Q: The target is a helix-turn-helix transcriptional regulator from Pseudomonadota.

Target sequence: MRTRAPSAATVKLLAALLQQPQAYRYGYELMKTTGLESGTLYPILARLLERNFLQAEWRPAREEGRPPRHAYRLTNTGAAYAAEHAAPKSRARPTKQKTRPA

Starting minibinder: GEKFFSGEYKLSDKNKDILYRFAEEVHEYVKNGLFKNFDREDLKDLLGETGFVIYLLERYVDKDSEEYKKYMEYAEKMRDVVKKLLNQ

The two are predicted to dock like this:
């Protein structure tokens, strides 16, 4: 029962990434979008990278005055995981949940 | 439930390589003084990224390896430089 569902913080991150799954996002942008602080965000990124749900790219400076940084996006496997857990669409077992209100 | 104690969480070789390339680039920036034109938002972003690299090195890279020693030193120097610039 436990460990099947990701944490609320992880769901927030996956939902943010799923809004534009083909776009690479920087960690600072993800902190702003999700409201997660670095102490919460980066451990989640690390775990998603380890599970190959996320891929990172190193982006060297493009112009003077811009630092290099990592950019992150969902892998195909990660996008499927995010769709299952961060977007309410299920096709496996439609039961279980009582309906919500009106 | 023992993902915290098992080796279930492991950084792939590809992702380690990406971290190492970041550390190499920031080392060049420190050596060449290339941070002088960064604005404060860039510095805050870089501080976050550098902390992230340190976090991953400490948790997923063998502390006895040459890669750990080298890239931890690079990342720590970057962190110190960025903190100093942000405190100005």
């Amino acid at each position: 029962m436990r460990t099947r569902a990701p944490s609320a913080a992880t769901v927030k991150l996956l939902a943010a990434l799923l809004q534009q799954p083909q776009a690479y996002r920087y960690g600072y942008e993800l902190m702003k979008t999700t409201g997660l602080e670095s102490g919460t965000l980066y451990p989640i990124l690390a775990r998603l990278l380890e599970r190959n749900f996320l891929q990172a790219e190193w982006r060297p400076a493009r112009e003077e005055g811009r630092p290099p940084r990592h950019a992150y996006r969902l892998t195909n496997t990660g996008a499927a995981y995010a769709a299952e857990h961060a977007a309410p669409k299920s096709r496996a077992r439609p039961t279980k949940q009582k309906t919500r209100p009106a | 439930g023992e993902k915290f104690f098992s080796g279930e969480y492991k950084l792939s070789d590809k992702n380690k390589d990406i971290l190492y390339r970041f550390a190499e680039e920031v080392h060049e920036y420190v050596k060449n003084g290339l941070f002088k034109n960064f604005d404060r938002e860039d510095l805050k972003d870089l501080l976050g990224e550098t902390g992230f690299v340190i976090y991953l090195l400490e948790r997923y890279v063998d502390k006895d390896s040459e890669e750990y020693k080298k890239y931890m030193e690079y990342a720590e120097k970057m962190r110190d430089v960025v903190k100093k610039l942000l405190n100005q």

A: Every structure and binding effect here is predicted by computer rather than measured.

Q: After the binder mutation D45I, does it attach to the target better?

A: Yes, it is predicted to attach better, and this mutant becomes the baseline. Ile45, on the binder's second helix, gives up a salt bridge to target Arg69 but still rests against that residue and Tyr28. A nonpolar side chain seems to suit this surface better than aspartate.

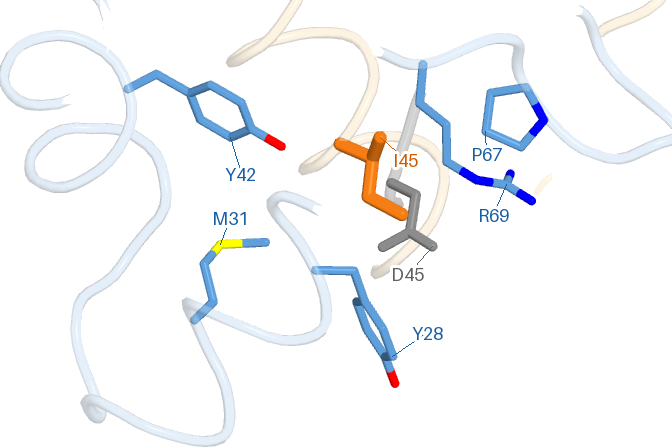
D45I near target Tyr28 and Arg69, with the old side chain gray, the new one orange and target residues blue. Only one of the repeated predictions is pictured each time, with dashes for its possible hydrogen bonds; only those that persist from model to model count as bonds in the text.

Q: Would R21E disrupt binding?

A: Yes, predicted binding suffers, so the baseline stays. Arg21, on the binder's first helix, lies against target Trp58. Glutamate may be a poorer partner for an aromatic ring, but the mutant cannot be placed reliably enough to tell.

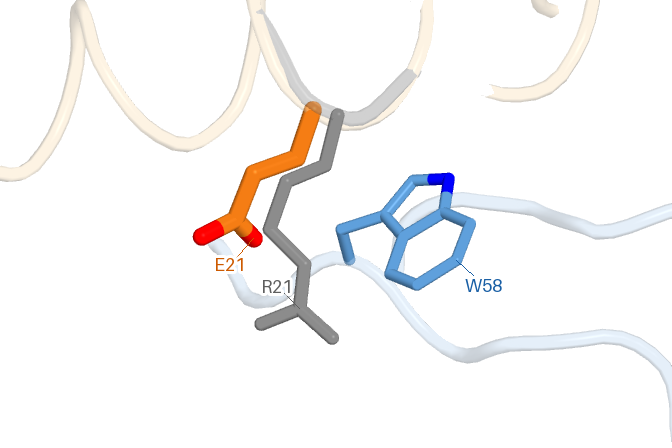
R21E beside target Trp58.

Q: Does E41S+I45V+F52Y improve binding?

A: No, it is predicted to be roughly neutral and is not kept. Binder Ser41 loses glutamate's hydrogen bond to target Tyr28, which the shorter Val45 only grazes. Binder Tyr52 adds hydrogen bonds to target His70 and Tyr72, so gains and losses may cancel.

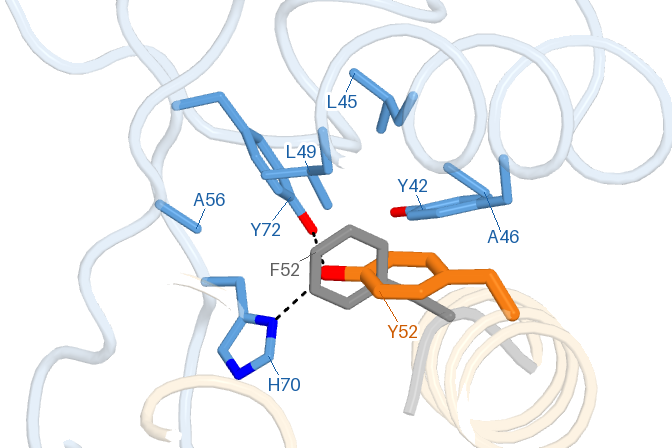
F52Y among target Tyr42, Leu49, His70 and Tyr72.

Q: Is E49N deleterious to binding?

A: Yes, it is predicted to be severely deleterious. Binder Glu49 hydrogen-bonds to target Tyr42, His70 and Tyr72, and to the His70 backbone. The mutant has no dependable docked structure, though the missing negative charge is a plausible cause.

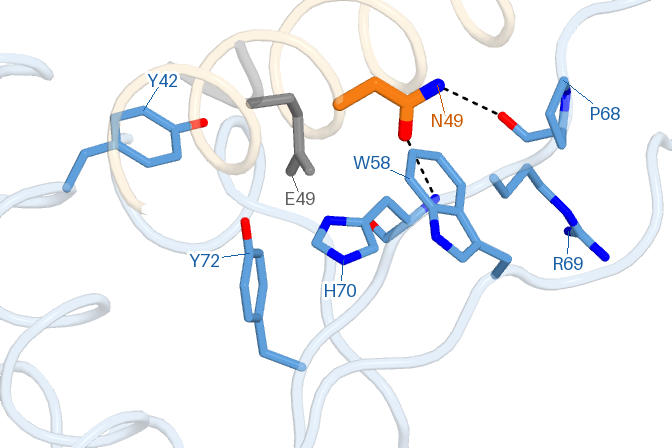
E49N near target Tyr42, His70 and Tyr72.

Q: Would F22R make the binder better?

A: Probably not; it looks far worse. Binder Phe22 nestles among target Trp58, Pro68 and His70. The mutant's position is uncertain, but a flexible, charged side chain probably fits poorly among these rings.

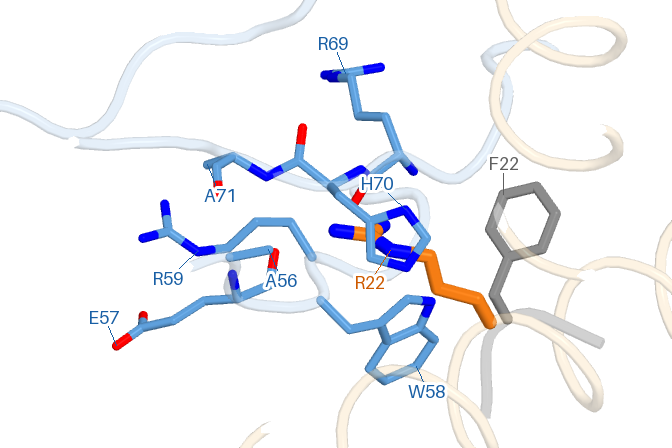
F22R laid onto the earlier design's pose, near target Trp58 and His70.

Q: After E49D, does the binder attach better?

A: No, it is expected to attach about as before, and the baseline stays. Binder Asp49 keeps only the hydrogen bond to the backbone of target His70. Since the similarly sized asparagine fares so badly, charge appears to matter more than reach.

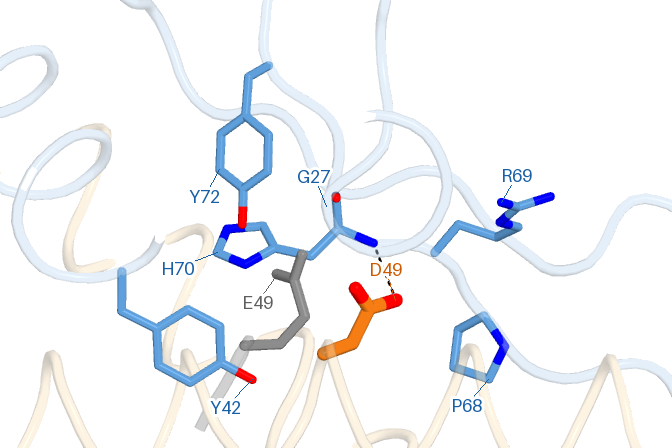
E49D near target Tyr42, Arg69, His70 and Tyr72.

Q: Would G48F disrupt binding?

A: No, it greatly enhances predicted binding and joins D45I in the baseline. Binder Gly48, having no side chain, hardly reaches target Tyr42. Phe48 contacts target Gly27, Tyr28, Met31, Ser38, Leu41 and Tyr42, and its backbone hydrogen-bonds to Tyr42. Filling this largely nonpolar hollow apparently outweighs the hydrogen bonds that binder Glu49 loses to target Tyr42 and Tyr72.

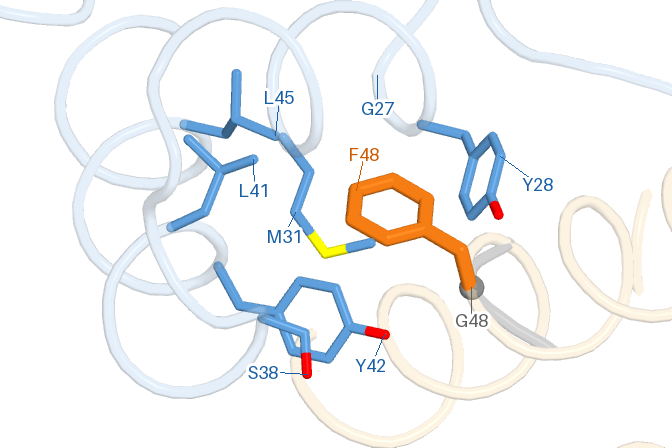
G48F among target Tyr28, Met31, Leu41 and Tyr42, with the old binder laid onto the new pose.

Q: Does D17E+I18A+E49D improve binding?

A: Yes, in the prediction, and all three mutations enter the baseline. Binder Ile18 touches target Trp58 and His70, whereas Ala18 meets Ala56 and Glu57. Binder Asn15 gains hydrogen bonds to the target backbone at Leu54 and Ala56, and binder Leu11 reaches target Leu49. On the binder, position 17 has no lasting contact either way, and Asp49 still holds the target's His70 backbone. The smaller alanine may let the first helix settle closer, but its effect is not isolated.

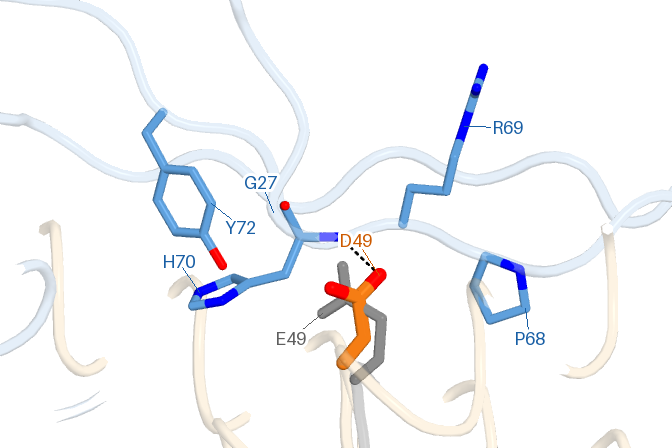
E49D near target Arg69, His70 and Tyr72.

Q: Is F22A+E41D+D42Y deleterious?

A: Yes, predicted binding falls sharply. Binder Ala22 keeps target Trp58 but loses Pro68, Arg69 and His70. Binder positions 41 and 42 lose their salt bridges to target Lys32 and Arg66, respectively, although the new tyrosine hydrogen-bonds to the target's Pro67 backbone. Lost packing and lost charge pairing could both contribute.

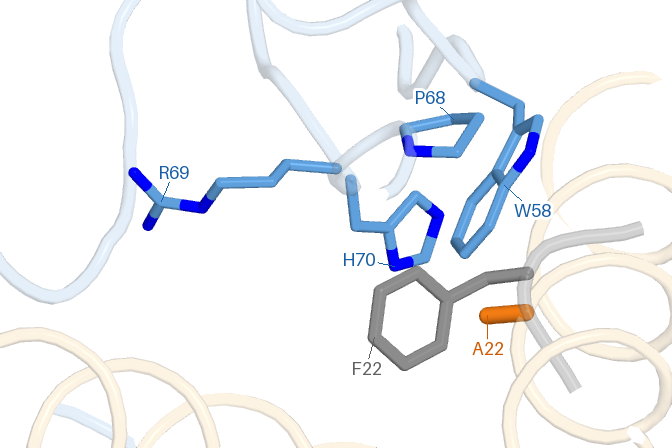
F22A among target Trp58, Pro68, Arg69 and His70.

Q: Would Y9M+F22M+K44A make the binder better?

A: Probably not; it looks worse. Binder Met9 and Ala44 still touch target Glu50 and Tyr28, respectively, but Met22 retains only target His70 from phenylalanine's partners. The missing ring is a likely cause, though the mutations cannot be separated.

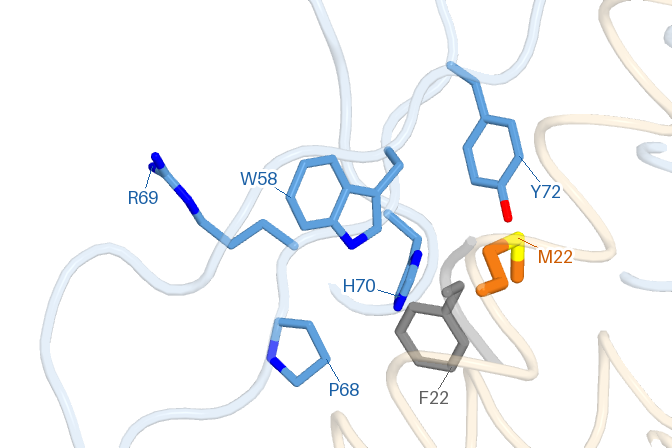
F22M near target Trp58, Pro68 and His70.

Q: After L46Y, does the binder attach better?

A: No, it is predicted to attach far less well. Binder Tyr46 touches target Pro67 and Pro68 just as leucine does, so the local contacts do not explain this. Farther off, binder Asn15 loses hydrogen bonds to the target backbone and binder Ala18 leaves target Ala56, suggesting that the bulkier ring shifts the binder.

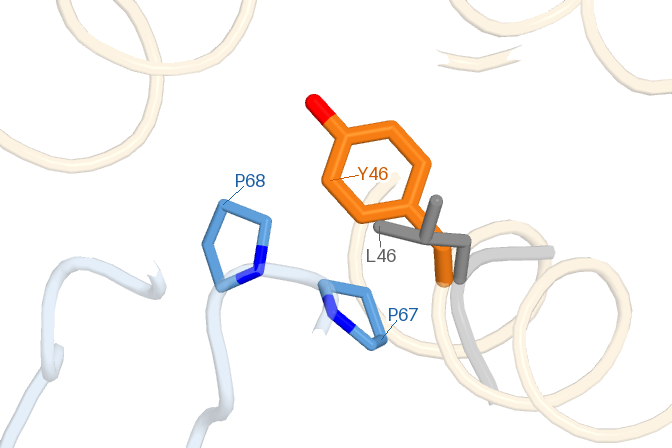
L46Y beside target Pro67 and Pro68.

Q: Would L11F+F52Y+Y60H disrupt binding?

A: Yes, modelled binding weakens. Binder positions 11 and 52 both lose target Leu49, and His60 gives up tyrosine's contacts with target Ala46 and Glu50. Binder Asn15 also releases the target backbone. This end of the interface seems to loosen, with no single mutation clearly responsible.

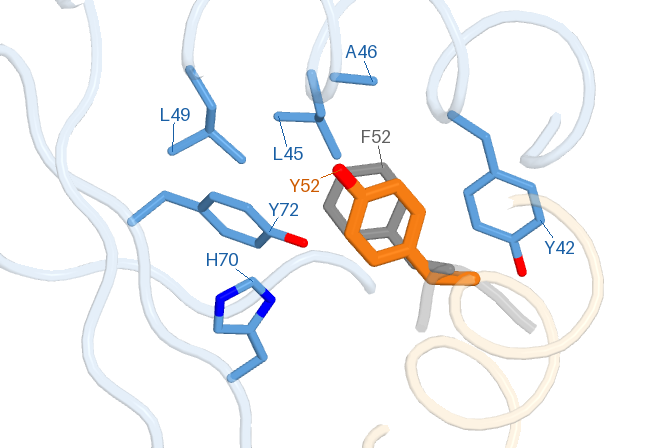
F52Y among target Tyr42, Ala46, Leu49 and His70.

Q: Does Y9H+E41Q+D49L improve binding?

A: No, it makes predicted binding much worse. Binder Leu49 touches target His70, but its side chain cannot form aspartate's hydrogen bond. Binder Gln41 loses the salt bridge to target Lys32, and binder His9 only brushes target Glu50. This fits a need for an acid at position 49 without isolating it.

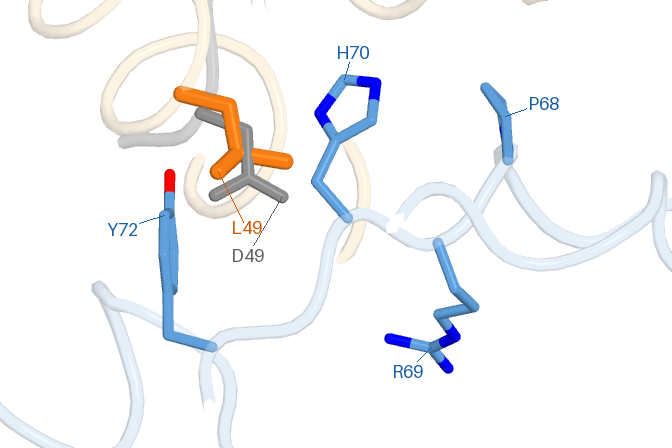
D49L near target Arg69, His70 and Tyr72.

Q: Is R21F+I45L+L56W deleterious?

A: Yes, it is computed to be deleterious. Binder Phe21 stays against target Trp58, but Leu45 trades target Arg69 for Tyr26, and binder Trp56 keeps target Ala46 while losing Leu49. The latter two positions remain hydrophobic, so shape may be the trouble, though any of the three could contribute.

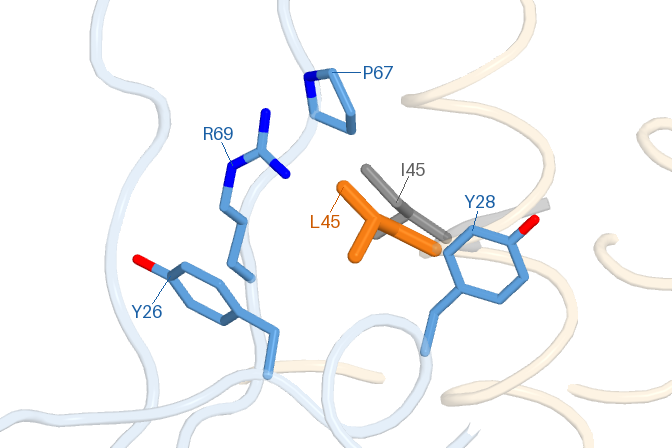
I45L near target Tyr26, Tyr28 and Arg69.

Q: Would L11F+L34T+Y60H make the binder better?

A: Probably not; it looks worse. Binder Phe11 and Thr34 lose the leucines' contacts with target Leu49 and Arg62, respectively. Binder His60 hydrogen-bonds to target Glu50 but lacks tyrosine's packing, and binder Asn15 again lets go of the target backbone. New salt bridges elsewhere apparently fail to compensate.

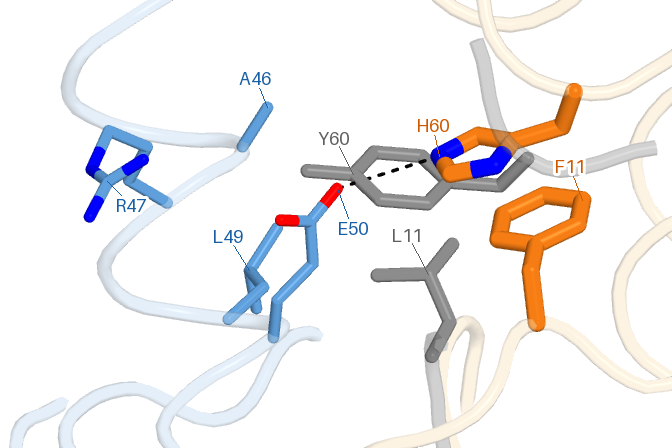
Y60H and L11F near target Ala46, Leu49 and Glu50.

Q: After G51S, does the binder attach better?

A: No, predicted attachment is about as before, so glycine stays. Binder Ser51 sits more fully against target Tyr42, but the backbone of binder Phe52 loses its hydrogen bond to that residue, perhaps an even trade.

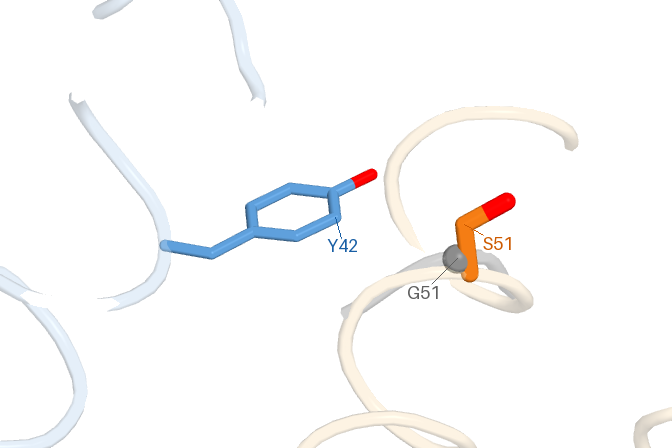
G51S beside target Tyr42.

Q: Would N15Q+K44R+F48D disrupt binding?

A: Yes, binding is predicted to be badly disrupted. Binder Asp48 hydrogen-bonds to target Tyr42, but of phenylalanine's broad packing only the contact with target Met31 survives. Binder Gln15 loses the backbone bonds to target Leu54 and Ala56, and binder Arg44 scarcely meets target Tyr28. A charge in the nonpolar hollow is probably costly, though the other mutations may share the blame.

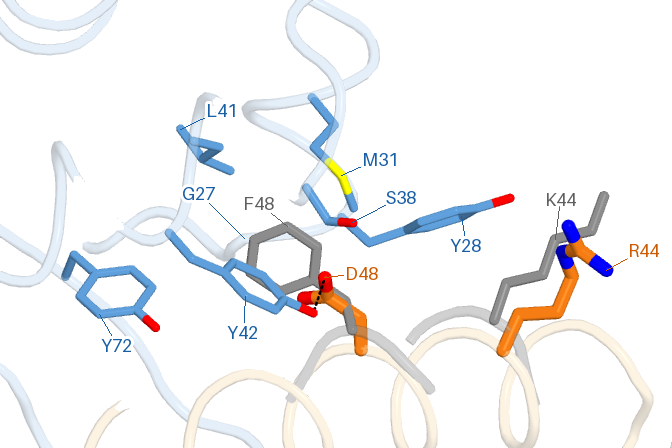
F48D and K44R near target Tyr28, Met31 and Tyr42.

Q: Which design comes out best overall?

A: The one carrying D17E+I18A+D45I+G48F+E49D. It is predicted to bind far better than the starting design, and its interface is modelled with confidence.

Final sequence: GEKFFSGEYKLSDKNKEALYRFAEEVHEYVKNGLFKNFDREDLKILLFDTGFVIYLLERYVDKDSEEYKKYMEYAEKMRDVVKKLLNQ

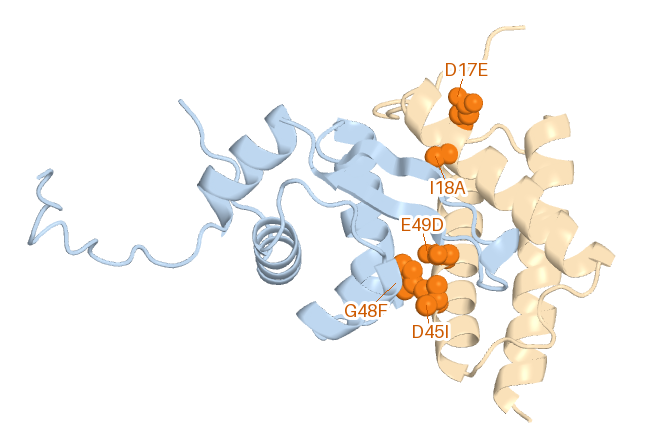
The final complex, with the target pale blue, the binder pale orange and side chains that differ from the start as orange spheres.

Q: What does this target want from a binder?

A: The predictions favor well-fitted nonpolar side chains around an acidic anchor. On the binder's second helix, Phe48 fills the hollow by target Tyr28, Met31 and Tyr42, the clearest single gain, and isoleucine beats aspartate at position 45. Position 49 favors aspartate or glutamate, hydrogen-bonded to the target's His70 backbone. On the first helix, Phe22 supplies a ring against target Trp58, Pro68 and His70.

Combined mutations give less direct support to a small binder residue at 18, Asn15 bonding to the target backbone, Leu11 and Phe52 against target Leu49, Tyr60 against target Ala46 and Glu50, and acids at 41 and 42 facing target Lys32 and Arg66.

The predictions argue against neutralizing binder position 49, replacing the rings at 22 or 48 with small or charged side chains, and putting glutamate at 21. Added bulk appears to pay where there is space to fill, as at 48, but can cost dearly where a smaller residue already fits, as with tyrosine in place of binder Leu46.